The starting design is an antibody Fv set against a helical face of a Cro/CI family transcriptional regulator from Pseudomonadota. All structures and binding effects described here come from computation, and none is an experimental finding.

The target sequence is MSNVNQVIDKAVSIVGSKSALANKLNITKQAVHNWYLASKVPAERCLEIEELTNGAVTCEQLRPDLNWSILRSTSDA

The starting Fv is VH: QVQLVESGPGRVKPSQTLSLTCTVSGDSISSTGYRWNWIRQPAGKELEWIGRISVADVTKYNPSLKSRVTISVDRSKNEFSLTLNSVTAADTAVYFCGRGDMDNSRLYWGQGTLVTVSS VL: AIQMTQSPSTLSASVGDRVTITCRASQDVGDDLAWYQQKPGKAPKLLIYDITNLESGVPTRFSGSGSGTEFTLTISSLQPDDFASYYCQQEYEGTTFGRGTKVEIK

The predicted pose of the binder on its target:
Amino acid sequence: MSNVNQVIDKAVSIVGSKSALANKLNITKQAVHNWYLASKVPAERCLEIEELTNGAVTCEQLRPDLNWSILRSTSDA
Amino acid sequence: QVQLVESGPGRVKPSQTLSLTCTVSGDSISSTGYRWNWIRQPAGKELEWIGRISVADVTKYNPSLKSRVTISVDRSKNEFSLTLNSVTAADTAVYFCGRGDMDNSRLYWGQGTLVTVSS
Amino acid sequence: AIQMTQSPSTLSASVGDRVTITCRASQDVGDDLAWYQQKPGKAPKLLIYDITNLESGVPTRFSGSGSGTEFTLTISSLQPDDFASYYCQQEYEGTTFGRGTKVEIK
Repeated sequence: MSNVNQVIDKAVSIVGSKSALANKLNITKQAVHNWYLASKVPAERCLEIEELTNGAVTCEQLRPDLNWSILRSTSDA
Repeated sequence: QVQLVESGPGRVKPSQTLSLTCTVSGDSISSTGYRWNWIRQPAGKELEWIGRISVADVTKYNPSLKSRVTISVDRSKNEFSLTLNSVTAADTAVYFCGRGDMDNSRLYWGQGTLVTVSS
Repeated sequence: AIQMTQSPSTLSASVGDRVTITCRASQDVGDDLAWYQQKPGKAPKLLIYDITNLESGVPTRFSGSGSGTEFTLTISSLQPDDFASYYCQQEYEGTTFGRGTKVEIK
């Protein structure tokens, strides 16, 4: 089990279901399923997921390969 | 082959705490893709979902019970538990544990255990 | 919370009858809808998941249909083993069960 898939599971669990997450993001349930298959969440979705989970799932957790520091400049000071 | 077995006291006195344990065998409670549920059914009445716990200890509870309910996991024993505080006769029911699948709407049920709240 | 309104509450039928049970959700639940059969003293048994998918080992006389907020369980030709209570369940957000439909012998 990959760390990213655990993070996606956490986000799905907080929102309610894969269907509920897909609906809130205005994407298909298949798109969410494809994230599991690829073990990768598109960068553009990470901010929306962080907001939907009230910060419980962060962009850094979803895409640790990307630099999110510009989003944190005021909170990392 | 997954198996879910509920255990706990069959009788609890009013105002006390009901505690139940679900022992999971044939699968790991730490596996991703599953949610671990408690459901109850008073005799001749509706099925009532109590709540669930999933990966990273994310819980979700029935709002009507939320103030009295705790669900937790003991990964070393491959178990999850229900605590229901301040019970009354209305809490008399058969209690089921269940494994829910995050990919679909399946719920795999344990056999159930009767809990009677009486003096 | 999502409410599931199930009808009828009781249904009298004979062996061979076509039986239809309806469940209406208070909001769109996508395809996160399941149907269960429950006999007295037993745990519910899964029949249909994701609206239309027949669980392994369930007879093909059972079928599910619907979308969004309205769902139907159909038994095409009722058999003696089918006299039981039936429940719908949504899993879209939390879990809610319908109040059940008892299918009784006429």

Residues are numbered sequentially along each chain, without an antibody numbering scheme. The heavy chain covers the target's first helix. Its G33 backbone hydrogen-bonds to target D9, S54 bonds to S13, A56 rests on K10, V58 on S13 and I14, and M102 on D9 and V12. Heavy-chain R35 and R52 bond to the backbone of target G16, and D103 forms a salt bridge with K18. The light chain meets the next stretch, where its D31 and D32 pair with target K29 and its Y92 lies over S19 and A20. This design is the first baseline, and each variant is compared with the baseline from which it is made.

Introducing heavy-chain K60S and light-chain Y92D greatly lowers the predicted affinity. K60 only grazes the target, whereas Y92 packs on target S19 and A20, hydrogen-bonds to N23 and bonds through its backbone to S17. The variant cannot be placed reliably, but a short, charged aspartate would plausibly cover this surface poorly. K60S may also contribute.

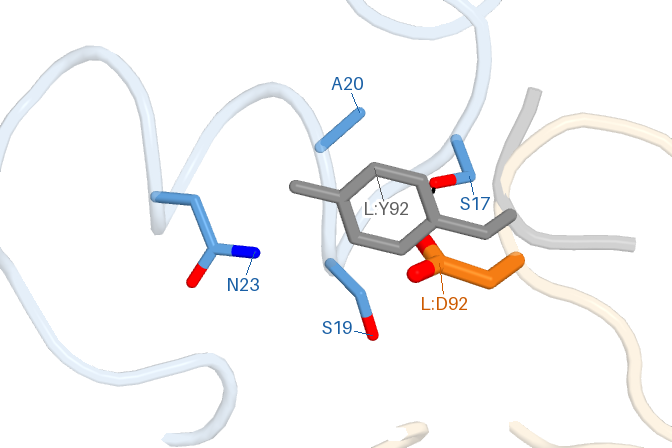
Light-chain Y92D beside target S17, S19, A20 and N23, with the old side chain gray, the new one orange and the target blue. Here and below, any dashes link polar atoms that lie close in one sampled model; the text counts only contacts that most of the models share.

The light-chain D32Y and Y92F variant is predicted to be much the weaker binder. D32 hydrogen-bonds to target S19 and forms a salt bridge with K29. Tyrosine removes that charge, while phenylalanine at 92 keeps the ring without its hydroxyl. With no dependable pose, the two losses cannot be separated.

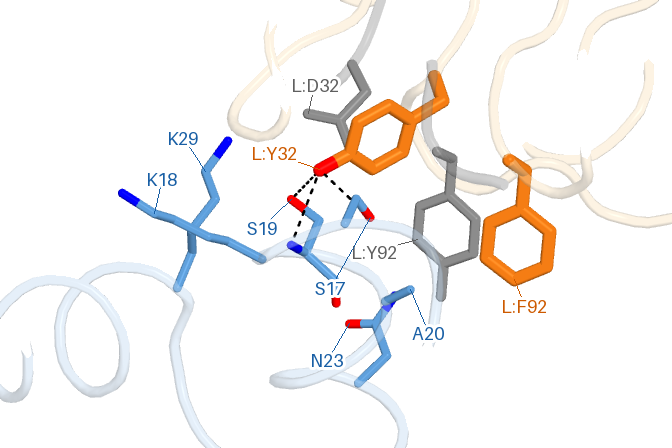
Light-chain D32Y and Y92F near target S19, A20, N23 and K29.

Together, light-chain D32E and Y92H are an affinity-reducing change in the model. Glutamate retains the charge facing target K29 but is longer, and histidine offers S19 and A20 a smaller, more polar ring. The new contacts are uncertain, although the result suggests that fit matters here as well as chemical class.

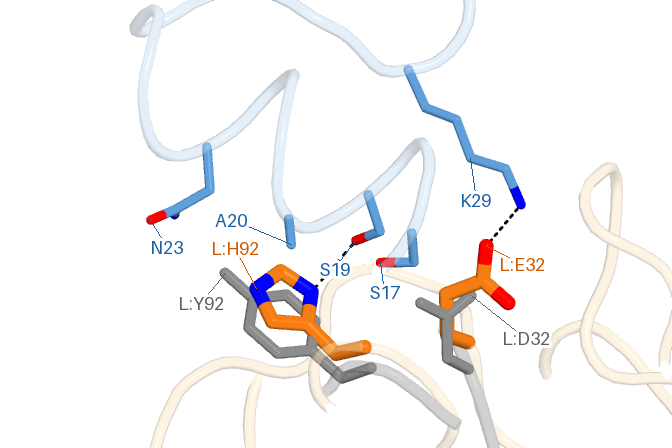
Light-chain D32E and Y92H with target S17, S19, A20, N23 and K29.

The light-chain D31W variant loses predicted affinity. D31 is the other carboxylate paired with target K29, and a bulky, neutral indole cannot replace that salt bridge. The pose is unresolved, but this single substitution suggests that the lysine is better served by both acids.

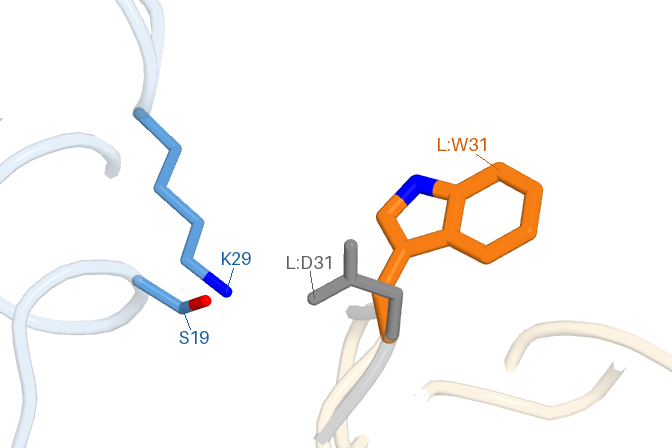
Light-chain D31W beside target S19 and K29.

A variant carrying heavy-chain D103T and light-chain E93G is expected to bind less tightly than the baseline. D103 pairs with target K18, while E93 merely brushes V15. Loss of the salt bridge is the likelier cause, though the structure is uncertain and glycine could also loosen the light-chain loop.

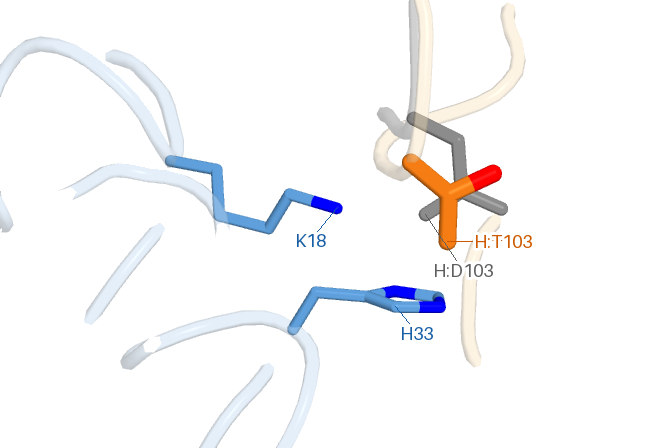
Heavy-chain D103T near target K18 and H33.

With heavy-chain A56W and light-chain D32Y, the computed affinity falls sharply. Tryptophan may crowd target K10, against which the small A56 sits, and tyrosine again removes the acid serving S19 and K29. No trustworthy pose emerges to show which matters more.

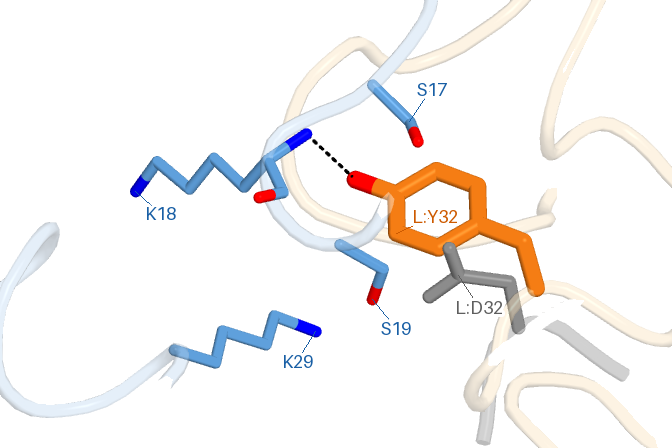
Light-chain D32Y among target S17, K18, S19 and K29.

Introducing heavy-chain T32V raises the predicted affinity. Threonine makes only glancing contact with target Q6 and D9, whereas valine packs against N5, Q6 and D9. Exchanging a hydroxyl for a methyl probably lets the same branched shape settle closer to the helix. Heavy-chain R35 also trades its bond to target G16 for a salt bridge with D9, and M102 moves from V12 to Y36. This variant becomes the baseline.

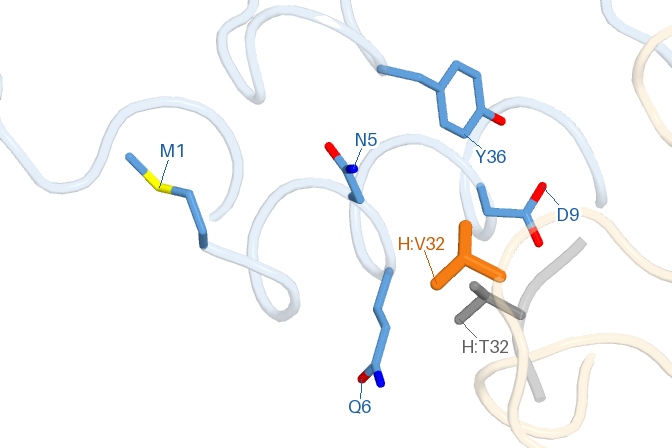
Heavy-chain T32V with target M1, N5, Q6, D9 and Y36.

Built from this baseline, the heavy-chain R35K variant is predicted to be the weaker binder. Lysine keeps the positive charge but loses the salt bridge with target D9 and only skims G16. The packing of heavy-chain M102 on target Y36 also disappears. Arginine's reach and broad guanidinium group therefore seem to matter beyond its charge.

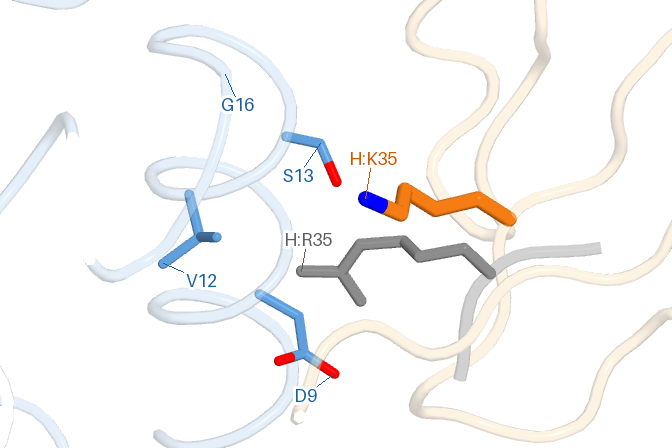
Heavy-chain R35K near target D9, V12, S13 and G16.

Heavy-chain V58R is a strongly affinity-reducing change in the model. Valine packs on target S13 and I14, while arginine has no reliable placement. A compact nonpolar group appears to suit this patch, and the nearby target K10 may further disfavor a positive charge.

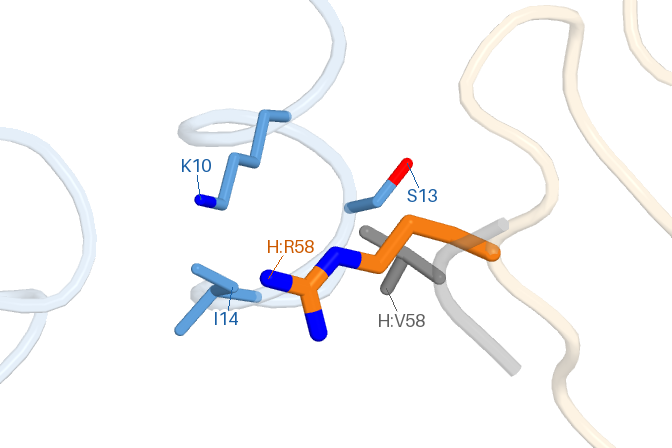
Heavy-chain V58R beside target K10, S13 and I14.

The heavy-chain V32A and G33L variant loses a great deal of predicted affinity. Alanine shortens the side chain lying on target N5, Q6 and D9, and leucine adds bulk where the glycine backbone bonds to D9. Either could unseat CDR-H1, and the uncertain structure does not distinguish them.

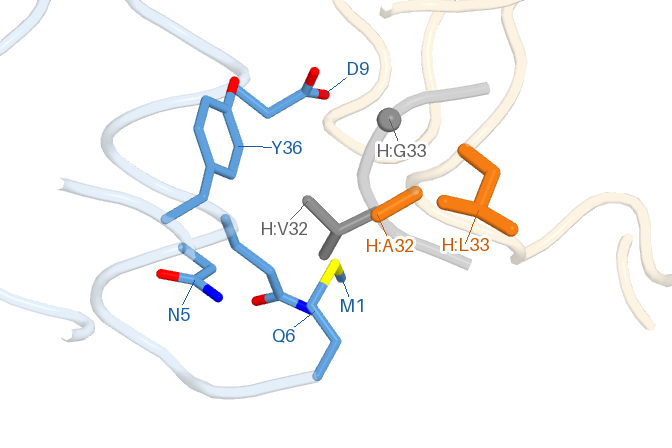
Heavy-chain V32A and G33L with target M1, N5, Q6, D9 and Y36.

The heavy-chain V55S and M102K variant is expected to bind about as well as the baseline. V55 packs on target D9, which serine only just reaches. M102, here against target K18 and Y36, gives way to a lysine whose backbone bonds to K18. The new bond may offset the lost packing, and neither substitution is retained.

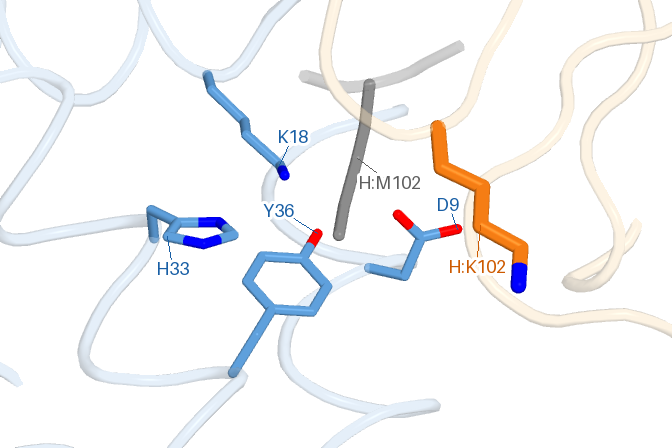
Heavy-chain M102K near target D9, K18, H33 and Y36.

With heavy-chain S54A and V55S, the computed affinity rises. Alanine gives up the hydrogen bond to target S13, but S55 now bonds to D9, supplying a polar partner for the carboxylate that valine could only lean against. Since V55S makes no such bond alongside M102K, alanine may help position the serine, although neither substitution is tested alone. Both enter the baseline.

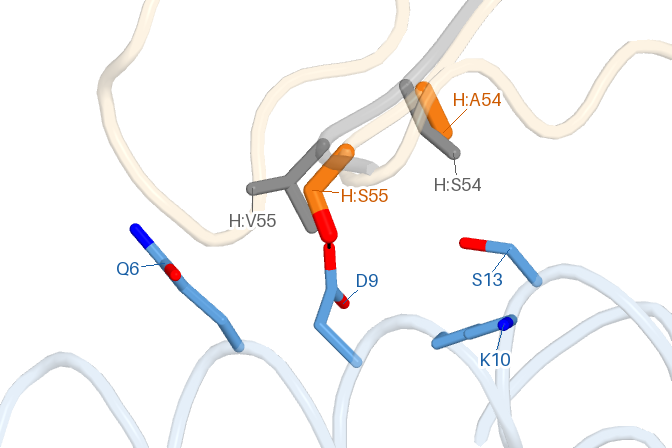
Heavy-chain S54A and V55S with target Q6, D9, K10 and S13.

Introducing heavy-chain G33T and light-chain Y92N lowers the predicted affinity steeply. Threonine adds a branched side chain at the backbone contact with target D9, and asparagine removes the ring covering S19 and A20. The pose is indeterminate, so crowding and lost packing both remain possible explanations.

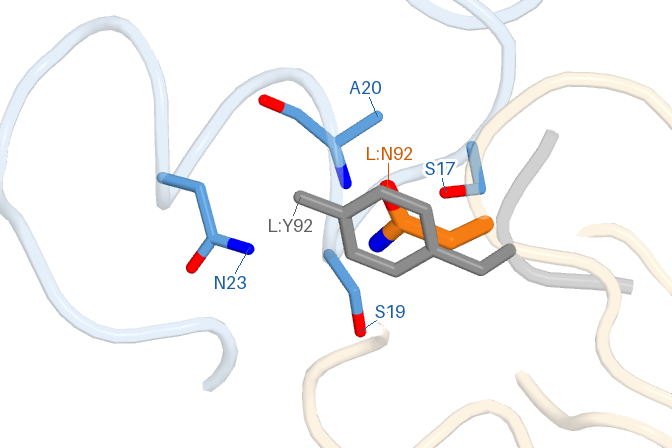
Light-chain Y92N beside target S17, S19, A20 and N23.

The heavy-chain G100S and light-chain E91R variant is predicted to be the stronger binder. Neither residue at heavy-chain 100 touches the target steadily. At light-chain 91, glutamate grazes target G16 and S17, and arginine only S17. Heavy-chain R52 gains packing on target S13, hinting at an indirect adjustment, but the contacts do not otherwise explain the gain. Both substitutions are carried forward.

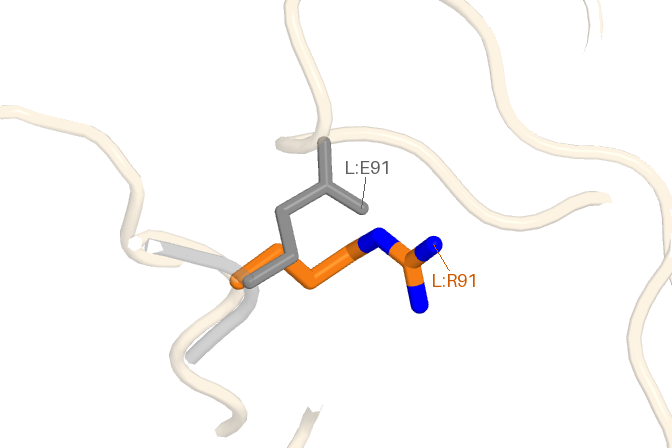
Light-chain E91R, with no target residue near enough to be drawn.

Heavy-chain S55R and V58T together are a strongly affinity-reducing change in the model. Arginine could in principle pair with target D9, but may be too large for the serine's place. Threonine keeps valine's shape while presenting a hydroxyl to the patch at target S13 and I14. Without a dependable pose, neither can be singled out.

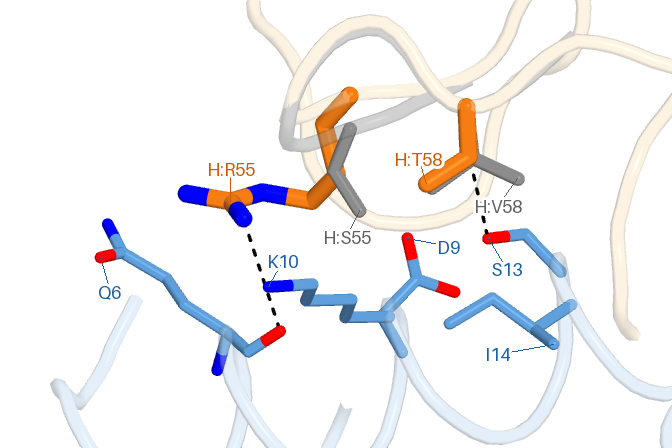
Heavy-chain S55R and V58T with target Q6, D9, K10, S13 and I14.

The best design overall carries heavy-chain T32V, S54A, V55S and G100S with light-chain E91R. Its interface is modelled with confidence, and it is predicted to bind far better than the starting Fv.

Its sequence is VH: QVQLVESGPGRVKPSQTLSLTCTVSGDSISSVGYRWNWIRQPAGKELEWIGRIASADVTKYNPSLKSRVTISVDRSKNEFSLTLNSVTAADTAVYFCGRSDMDNSRLYWGQGTLVTVSS VL: AIQMTQSPSTLSASVGDRVTITCRASQDVGDDLAWYQQKPGKAPKLLIYDITNLESGVPTRFSGSGSGTEFTLTISSLQPDDFASYYCQQRYEGTTFGRGTKVEIK

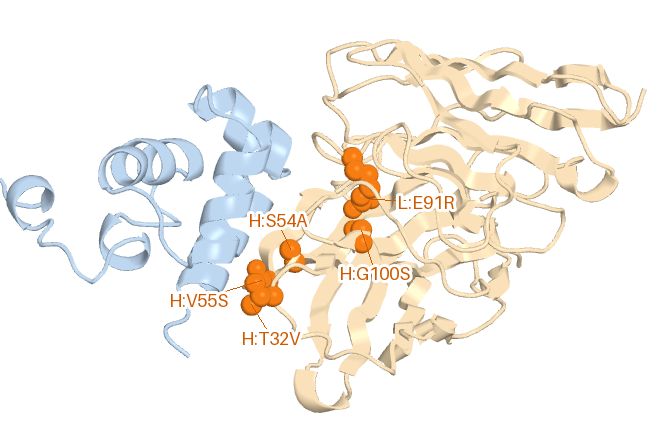
The final complex, with the target pale blue, the binder pale orange and side chains that differ from the start as orange spheres.

The predictions favor a binder that surrounds target D9 with polar partners: arginine at heavy-chain 35, the backbone of G33, and serine at 55 accompanied by alanine at 54. Along the same helix they favor compact nonpolar side chains, with valine at heavy-chain 32 and 58 and alanine at 56. Heavy-chain R52 and K60 bond to the target backbone around S13, I14 and G16, while M102 covers Y36. The target's lysines are best met by aspartates, at heavy-chain 103 for K18 and at light-chain 31 and 32 for K29, and its S19 and A20 by tyrosine at light-chain 92. Heavy-chain S100 and light-chain R91 are favored as a pair, for unclear reasons.

The clearest changes to avoid, because each is tested alone, are lysine at heavy-chain 35, arginine at heavy-chain 58 and tryptophan at light-chain 31. Paired substitutions also argue, less directly, against adding bulk at heavy-chain 33, 55 or 56 and against replacing heavy-chain D103 or light-chain D32 and Y92, even with similar residues.